Mutating a minibinder against CsrA

The target was the bacterial translational regulator CsrA.

Target sequence: MLVLSRKVNEKIVIDGGIVLTVVKIEGGQVRIGIEAPGHVKIYREELLVKQTADRHAEPALAGV

Starting minibinder sequence: GAKIKNVNVIINLKKKEVKAVVEPGKPSEDTRTVEFDFDVNKLPIDEETGYRVETVYLIDPDGNVTIIKFIFIYDDSESHQ

The two are predicted to dock like this:
């Protein structure tokens, strides 16, 4: 376990081939980039919770 | 046999600094990148801390899960005391 300190646009490289980047922070708007191996599925919890609560649920993975 | 990993990422909105407690690694081959845009003011509030949080799940074909919790703070003069 390591404590890393980064700035916007700096990469955080995590075990499992995962790379995180905070791309932008502007007025409450935040953009985050997640790089992962191609076989890994990436889901936001918001989409998972909405899927459970709504039977006409949207696809779990936006922009894929 | 699924394993679950938790990763906490603390984002200071005022200072624009990011701190994470991680197991360090190396980038893999054959990766892809996705980008997410958040309006922090619309994120759920974690009741224990009072901060806005966003959780992202990474799931491989074997069912192993990495849970990344992004915790958003607006730390100012009061917190440096």
């Amino acid at each position: 376990m390591l404590v890393l300190s980064r700035k916007v646009n700096e990469k955080i490289v995590i075990d499992g081939g995962i790379v995180l980047t905070v791309v932008k922070i502007e007025g409450g708007q935040v953009r985050i980039g997640i790089e992962a191996p191609g076989h890994v599925k990436i889901y936001r919890e918001e989409l998972l919770v909405k899927q459970t609560a709504d039977r006409h649920a949207e696809p779990a993975l936006a922009g894929v | 046999g699924a394993k679950i990993k938790n990763v906490n990422v603390i984002i200071n909105l005022k200072k624009k600094e990011v701190k994470a407690v991680v197991e360090p690694g190396k980038p893999s081959e054959d990766t892809r990148t996705v980008e997410f845009d958040f309006d922090v003011n619309k994120l759920p509030i974690d009741e224990e801390t009072g901060y806005r949080v966003e959780t992202v799940y990474l799931i491989d074909p074997d069912g192993n899960v990495t849970i990344i919790k992004f915790i958003f703070i607006y730390d100012d003069s009061e917190s440096h005391q």

All structures and binding changes described here were computed, and none was checked by experiment.

Variant 1. E23D+E54Y left predicted affinity essentially unchanged. In a binder loop, the shorter Asp23 kept the hydrogen bonds to the backbone of target Met1 and Asp15 but no longer rested against Met1. On binder strand 4, Tyr54 exchanged a salt bridge with target Arg44 for contact with Arg44 and Glu46, including a hydrogen bond to the latter. The starting design remained the current lead.

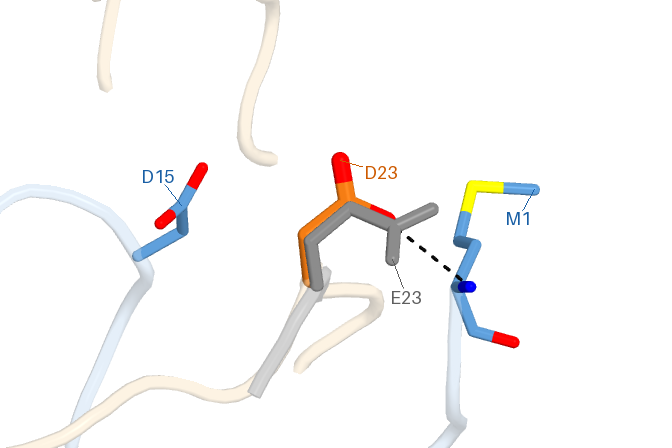
E23D beside target Met1 and Asp15, with the old side chain in gray, the new one in orange and target residues in blue. In every panel, a dashed line is a polar contact in that particular model; the description keeps to bonds found in a majority of the models.

Variant 2. V22P+F36L+D37G+F38G was predicted to be damaging and was dropped. Binder Pro22, lacking an amide hydrogen, lost the backbone pairing with target Leu2. On strand 3, Leu36 gave up target Ile42, Gly37 lost the salt bridge to target Arg31, and Gly38 kept only its backbone bond to target Val30. Proline and glycine generally suit strands poorly, which may explain the result, although no mutation was tested alone.

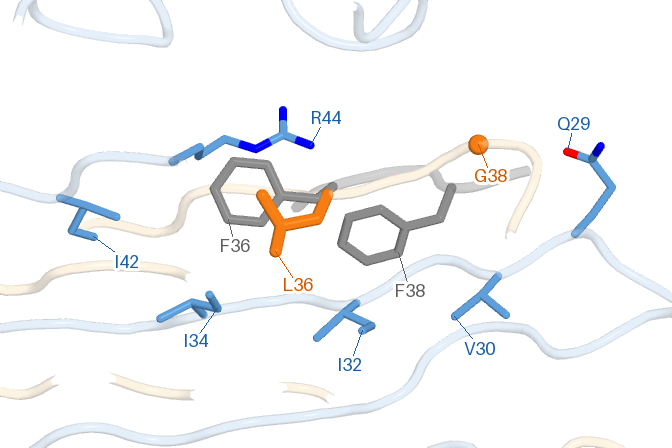
F36L and F38G near target Val30, Ile32, Ile34, Ile42 and Arg44.

Variant 3. With A20Q+I68W, predicted affinity decreased, and neither mutation was kept. On binder strand 2, Gln20 held its backbone bond to target Leu4 but touched Ile14 instead of Ile12. On strand 5, Trp68 reached beyond target Leu20 to Ile14 and Ile18. A polar amide among these hydrophobic side chains, or crowding by either larger residue, could have outweighed the added contact.

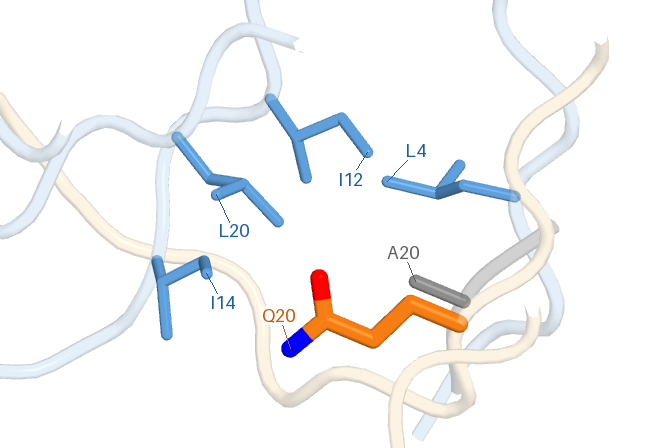
A20Q among target Leu4, Ile12, Ile14 and Leu20.

Variant 4. V34I+E54I was predicted to be tolerated, without displacing the current lead. Binder Ile34, on strand 3, reproduced valine's backbone pairing with target Ile34 and its contact with Ile42. Binder Ile54 lost the salt bridge to target Arg44 and lay against Glu46. The original glutamate had also been close to that acidic residue, so relief of repulsion may have offset the lost attraction.

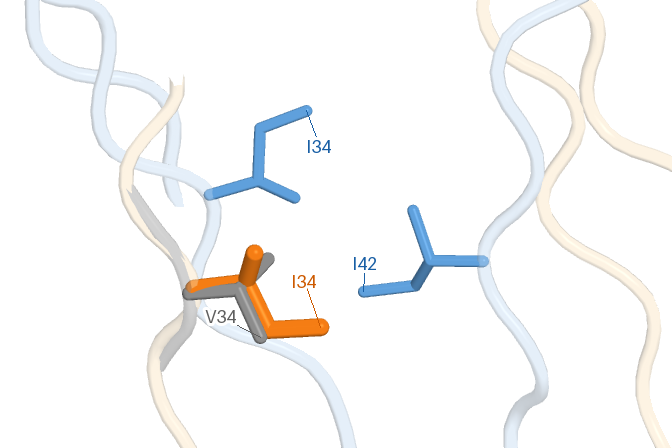
V34I next to target Ile34 and Ile42.

Variant 5. Predicted binding was about the same with E35L+D39N, so the current lead stood. Binder Leu35 lost glutamate's contact with target Arg31 and only grazed Val23, Ile32 and Gly33. Farther along strand 3, Asn39 met target Gln29 as aspartate had. Neither of these negative charges appeared essential.

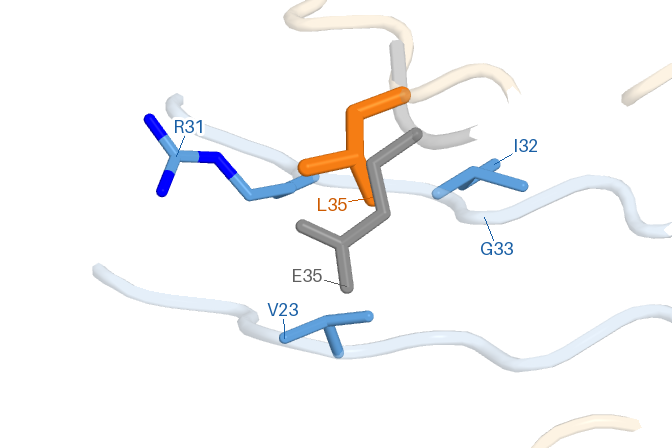
E35L with target Val23, Arg31, Ile32 and Gly33.

Variant 6. T31L+T33Y was computed to be neutral and was not carried forward. On binder strand 3, Leu31 still lay along target Glu35, Ala36 and Pro37, but without a hydroxyl it lost the hydrogen bond to Glu35. Binder Tyr33 kept its contact with target Glu35 and added Gly33, perhaps compensating for that loss.

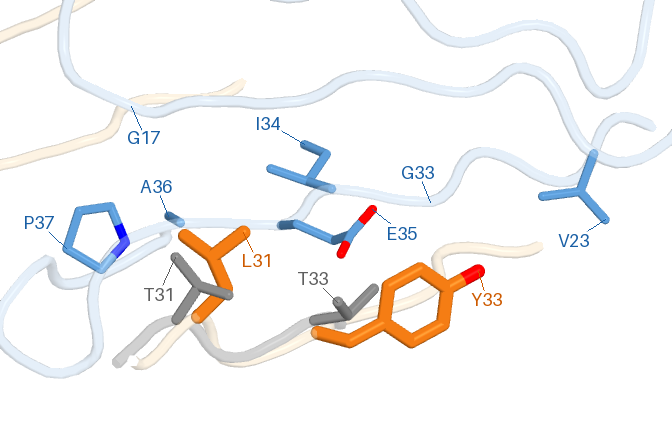
T31L and T33Y alongside target Gly33, Glu35, Ala36 and Pro37.

Variant 7. L13M+R32K+F36Y+E54K made little difference to predicted affinity, and the starting design stayed ahead of the next variant as the current lead. Met13, in a binder loop, settled against target Ile25, Gly28 and Val30. Binder Lys32 preserved arginine's interactions and picked up target Ile42, which Tyr36 relinquished. Binder Lys54 formed a salt bridge with target Glu46 while approaching the like-charged Arg44, apparently swapping one mix of attraction and repulsion for another.

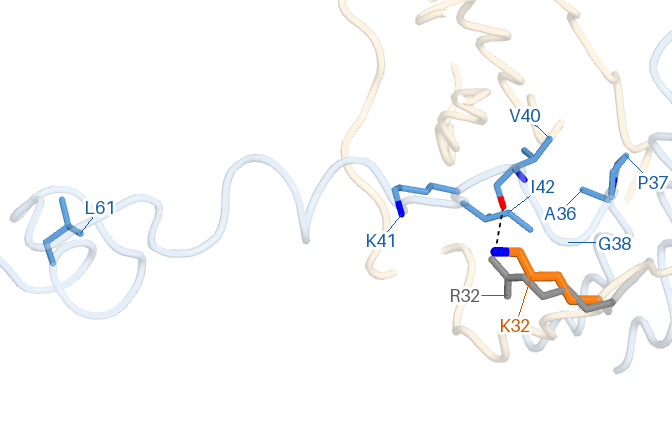
R32K near target Ala36, Gly38, Val40 and Ile42.

Variant 8. E23P+E54D increased predicted affinity and became the current lead. Binder Pro23 retained the backbone bond to target Asp15 and fitted against Met1, Ile14 and Asp15; its ring may also have stiffened the loop. The shorter binder Asp54 kept the salt bridge to target Arg44 without the close approach to Glu46. Elsewhere, binder Asp37 and Asp39 gained hydrogen bonds to target Arg44 and Gln29, respectively. Either mutation could have supplied the benefit.

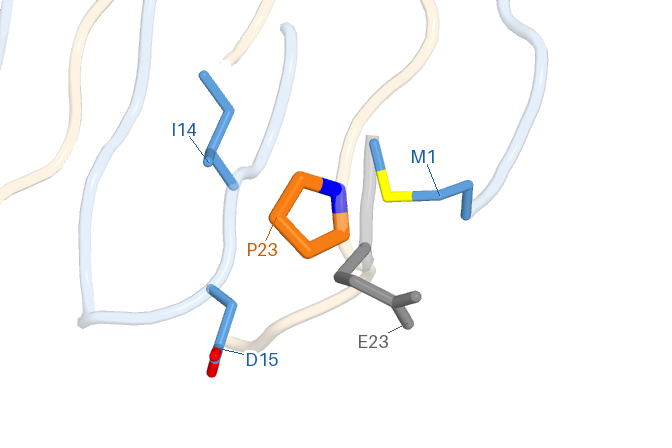
E23P with target Met1, Ile14 and Asp15.

Variant 9. K19L+T55N was predicted to be tolerated but offered no advance and was set aside. Leu19 on binder strand 2 engaged target Val3, whereas lysine had hardly reached the target. On strand 4, Asn55 lost threonine's backbone pairing and close contact with target Glu45. The gain and loss may have cancelled.

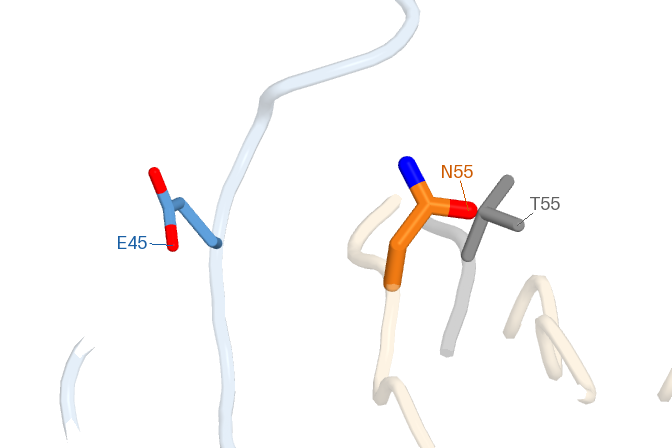
T55N beside target Glu45.

Variant 10. K5R+V9I+K19I+E35F was computed to be favorable, and all four mutations entered the current lead. On binder strand 1, Arg5 kept the salt bridge to target Asp15 and added a hydrogen bond to its backbone, while Ile9 closed in on target Leu20. Binder Ile19 met target Ser5, and Phe35 covered target Val23, Arg31 and Gly33, which glutamate had only skimmed. Filling loosely contacted sites with hydrophobic side chains plausibly helped, but the individual contributions were not separated.

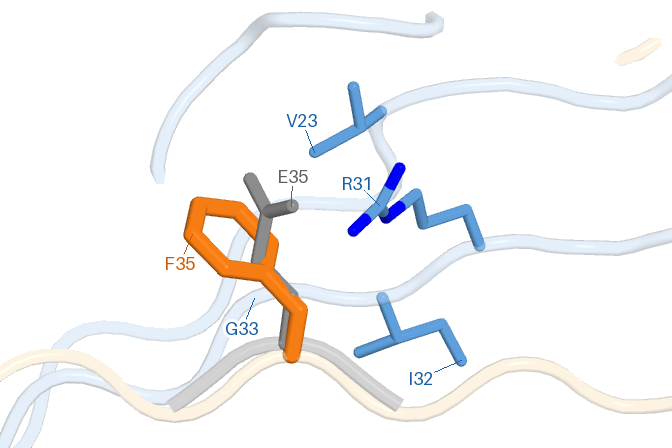
E35F facing target Val23, Arg31, Ile32 and Gly33.

Variant 11. Predicted binding improved with A2P+F36L, which became the current lead. Binder loop position 2 made no lasting target contact as either alanine or proline. Binder Leu36 kept the backbone bond to target Ile32 but lost phenylalanine's contacts with Ile34, Ile42 and Arg44. The contacts did not explain this improvement.

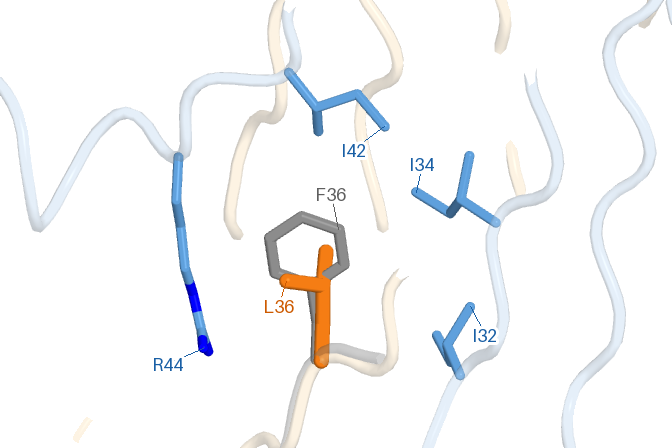
F36L near target Ile32, Ile34, Ile42 and Arg44.

Variant 12. P23E+F35E, which restored two starting residues, reduced predicted binding and was rejected. Binder Glu23 regained a hydrogen bond to the backbone of target Met1 but lost proline's snug fit against Ile14 and Asp15. Binder Glu35 only brushed the surface that phenylalanine had covered. At least one of the two rings therefore seemed to matter.

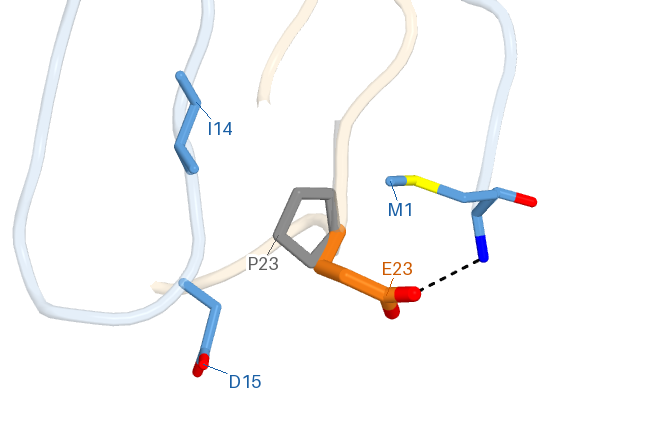
P23E next to target Met1, Ile14 and Asp15.

Variant 13. I68V+F72W was computed to be unfavorable, leaving the current lead in place. On binder strand 5, the smaller Val68 largely withdrew from target Leu20, while Trp72 contacted target Val30 as phenylalanine had. Binder Phe38 lost its side-chain contact with Val30, and binder Val40 no longer rested on target Gly28. A gap at position 68 or crowding at position 72 could account for the decline.

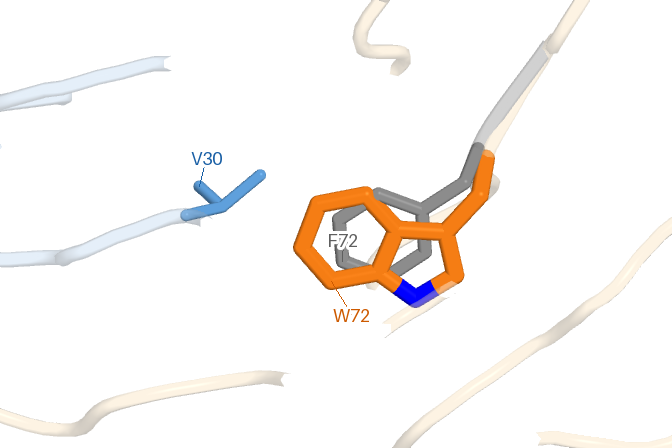
F72W beside target Val30.

Variant 14. Predicted affinity decreased with V22T+P23E+L58I+I59V, and the variant was discarded. Binder Ile58 and Val59 preserved strand 4's contacts with target Ile18 and Val40 through Tyr43. Binder Thr22 kept its backbone pairing but brought a hydroxyl toward hydrophobic target Ile14, which Glu23 no longer touched. A poorer match around Ile14 was a plausible cause, consistent with variant 12.

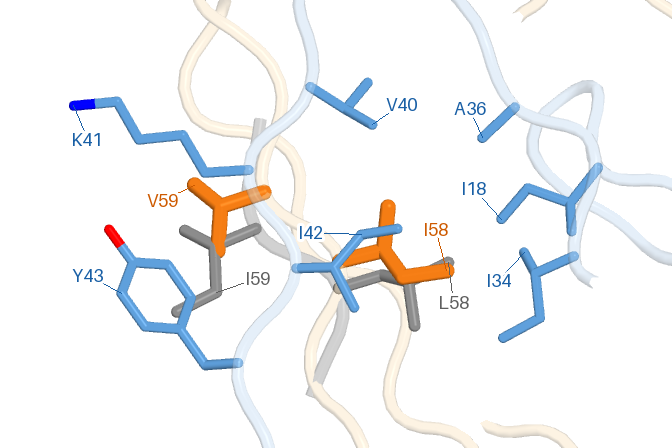
L58I and I59V with target Ile18, Val40, Lys41, Ile42 and Tyr43.

Variant 15. V18F+A20L+P24S+R32M was predicted to be severely damaging and was not kept. Binder Phe18 and Leu20 both pressed on target Ile12, suggesting too much bulk along strand 2. Binder Ser24 lost proline's contact with target Leu2, and neighboring Pro23 came away from target Met1 and Ile14. Binder Met32 also lacked arginine's hydrogen bond to the backbone of target Val40.

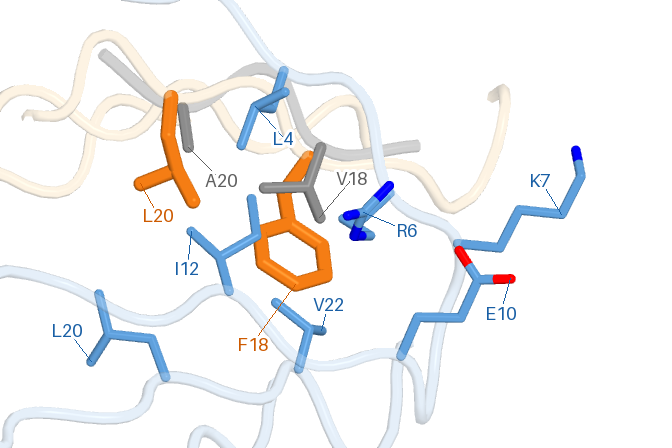
V18F and A20L among target Leu4, Arg6, Lys7, Ile12 and Val22.

Variant 16. V18D+A20F+P23F+Y57R sharply reduced predicted binding, so the current lead was retained. The binder shifted on the target: Asp18 and Phe20 lost their backbone bonds to target Arg6 and Leu4, and Phe23 had no stable contact. Binder Arg57 formed a salt bridge with target Glu45, which tyrosine had lain against. That gain was apparently too little to offset the detachment of strand 2, perhaps caused by the added charge and bulk.

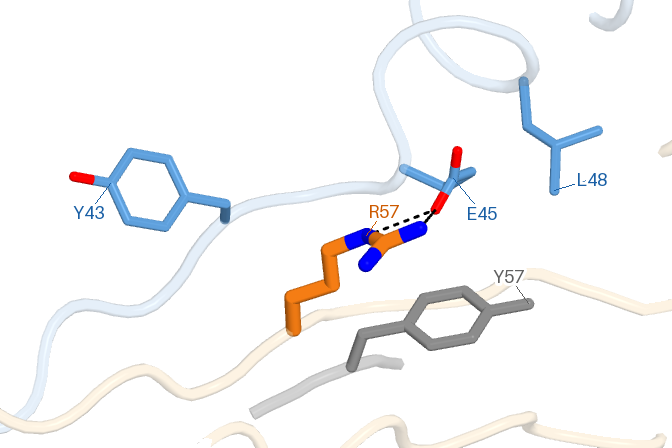
Y57R near target Tyr43, Glu45 and Leu48.

Variant 17. E17D+A20I brought a large decrease in predicted affinity and was rejected. Binder position 17 scarcely reached target Arg6 before or after. Binder Ile20 kept its backbone bond and spread from target Ile12 to Leu4 and Ile14, yet binder Lys16 lost its hydrogen bond to target Ile25, and binder Ile19 left target Ser5. The branched side chain probably wedged strand 2 outward, although it was not tested alone.

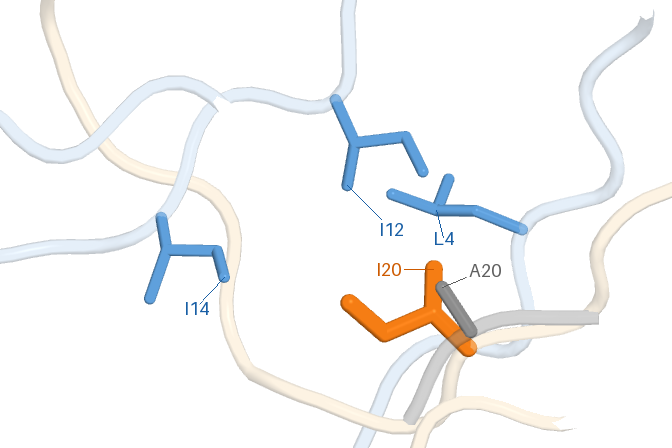
A20I with target Leu4, Ile12 and Ile14.

The best design overall was variant 11, carrying A2P+K5R+V9I+K19I+E23P+E35F+F36L+E54D. Its predicted binding was far better than that of the starting design, and its interface was modelled with confidence.

Final minibinder sequence: GPKIRNVNIIINLKKKEVIAVVPPGKPSEDTRTVFLDFDVNKLPIDEETGYRVDTVYLIDPDGNVTIIKFIFIYDDSESHQ

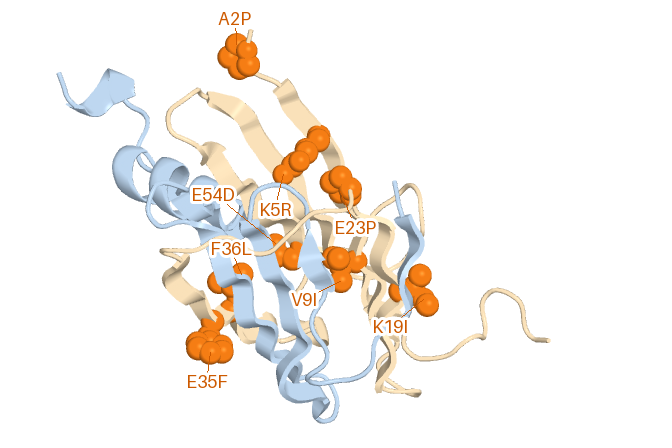
The whole final complex, with the target in pale blue, the binder in pale orange and side chains that differ from the start as orange spheres.

Taken together, the predictions favored a binder whose strands 2, 3 and 4 paired backbone to backbone with CsrA along Leu2 to Arg6, Val30 to Ala36 and Lys41 to Glu45. Hydrophobic side chains supported that pairing: binder Val18, Ala20 and Val22 against target Val22, Ile12 and Ile14; binder Phe38 and Phe72 against target Val30; binder Leu58 against target Ile18, Val40 and Ile42; and binder Ile9, Ile68 and Phe70 around target Leu20.

The favored binder combinations included proline at position 23, phenylalanine at 35, leucine at 36, isoleucine at 19 and arginine at 5, facing target Asp15. All arrived with other mutations, and only Pro23 and Phe35 had further support from reversions. Binder position 54 accepted varied chemistry, with aspartate keeping the salt bridge to target Arg44.

The predictions argued most consistently against enlarging binder Ala20, since every variant that did so fared worse, even when contacts were added. They also disfavored combinations that put proline or glycine into the paired strands, polar residues at binder positions 18 or 22, extra bulk at 18 or 72, or a differently sized residue at 68. Added hydrophobic surface was best placed where contact was loose and the backbone pairing could stay intact.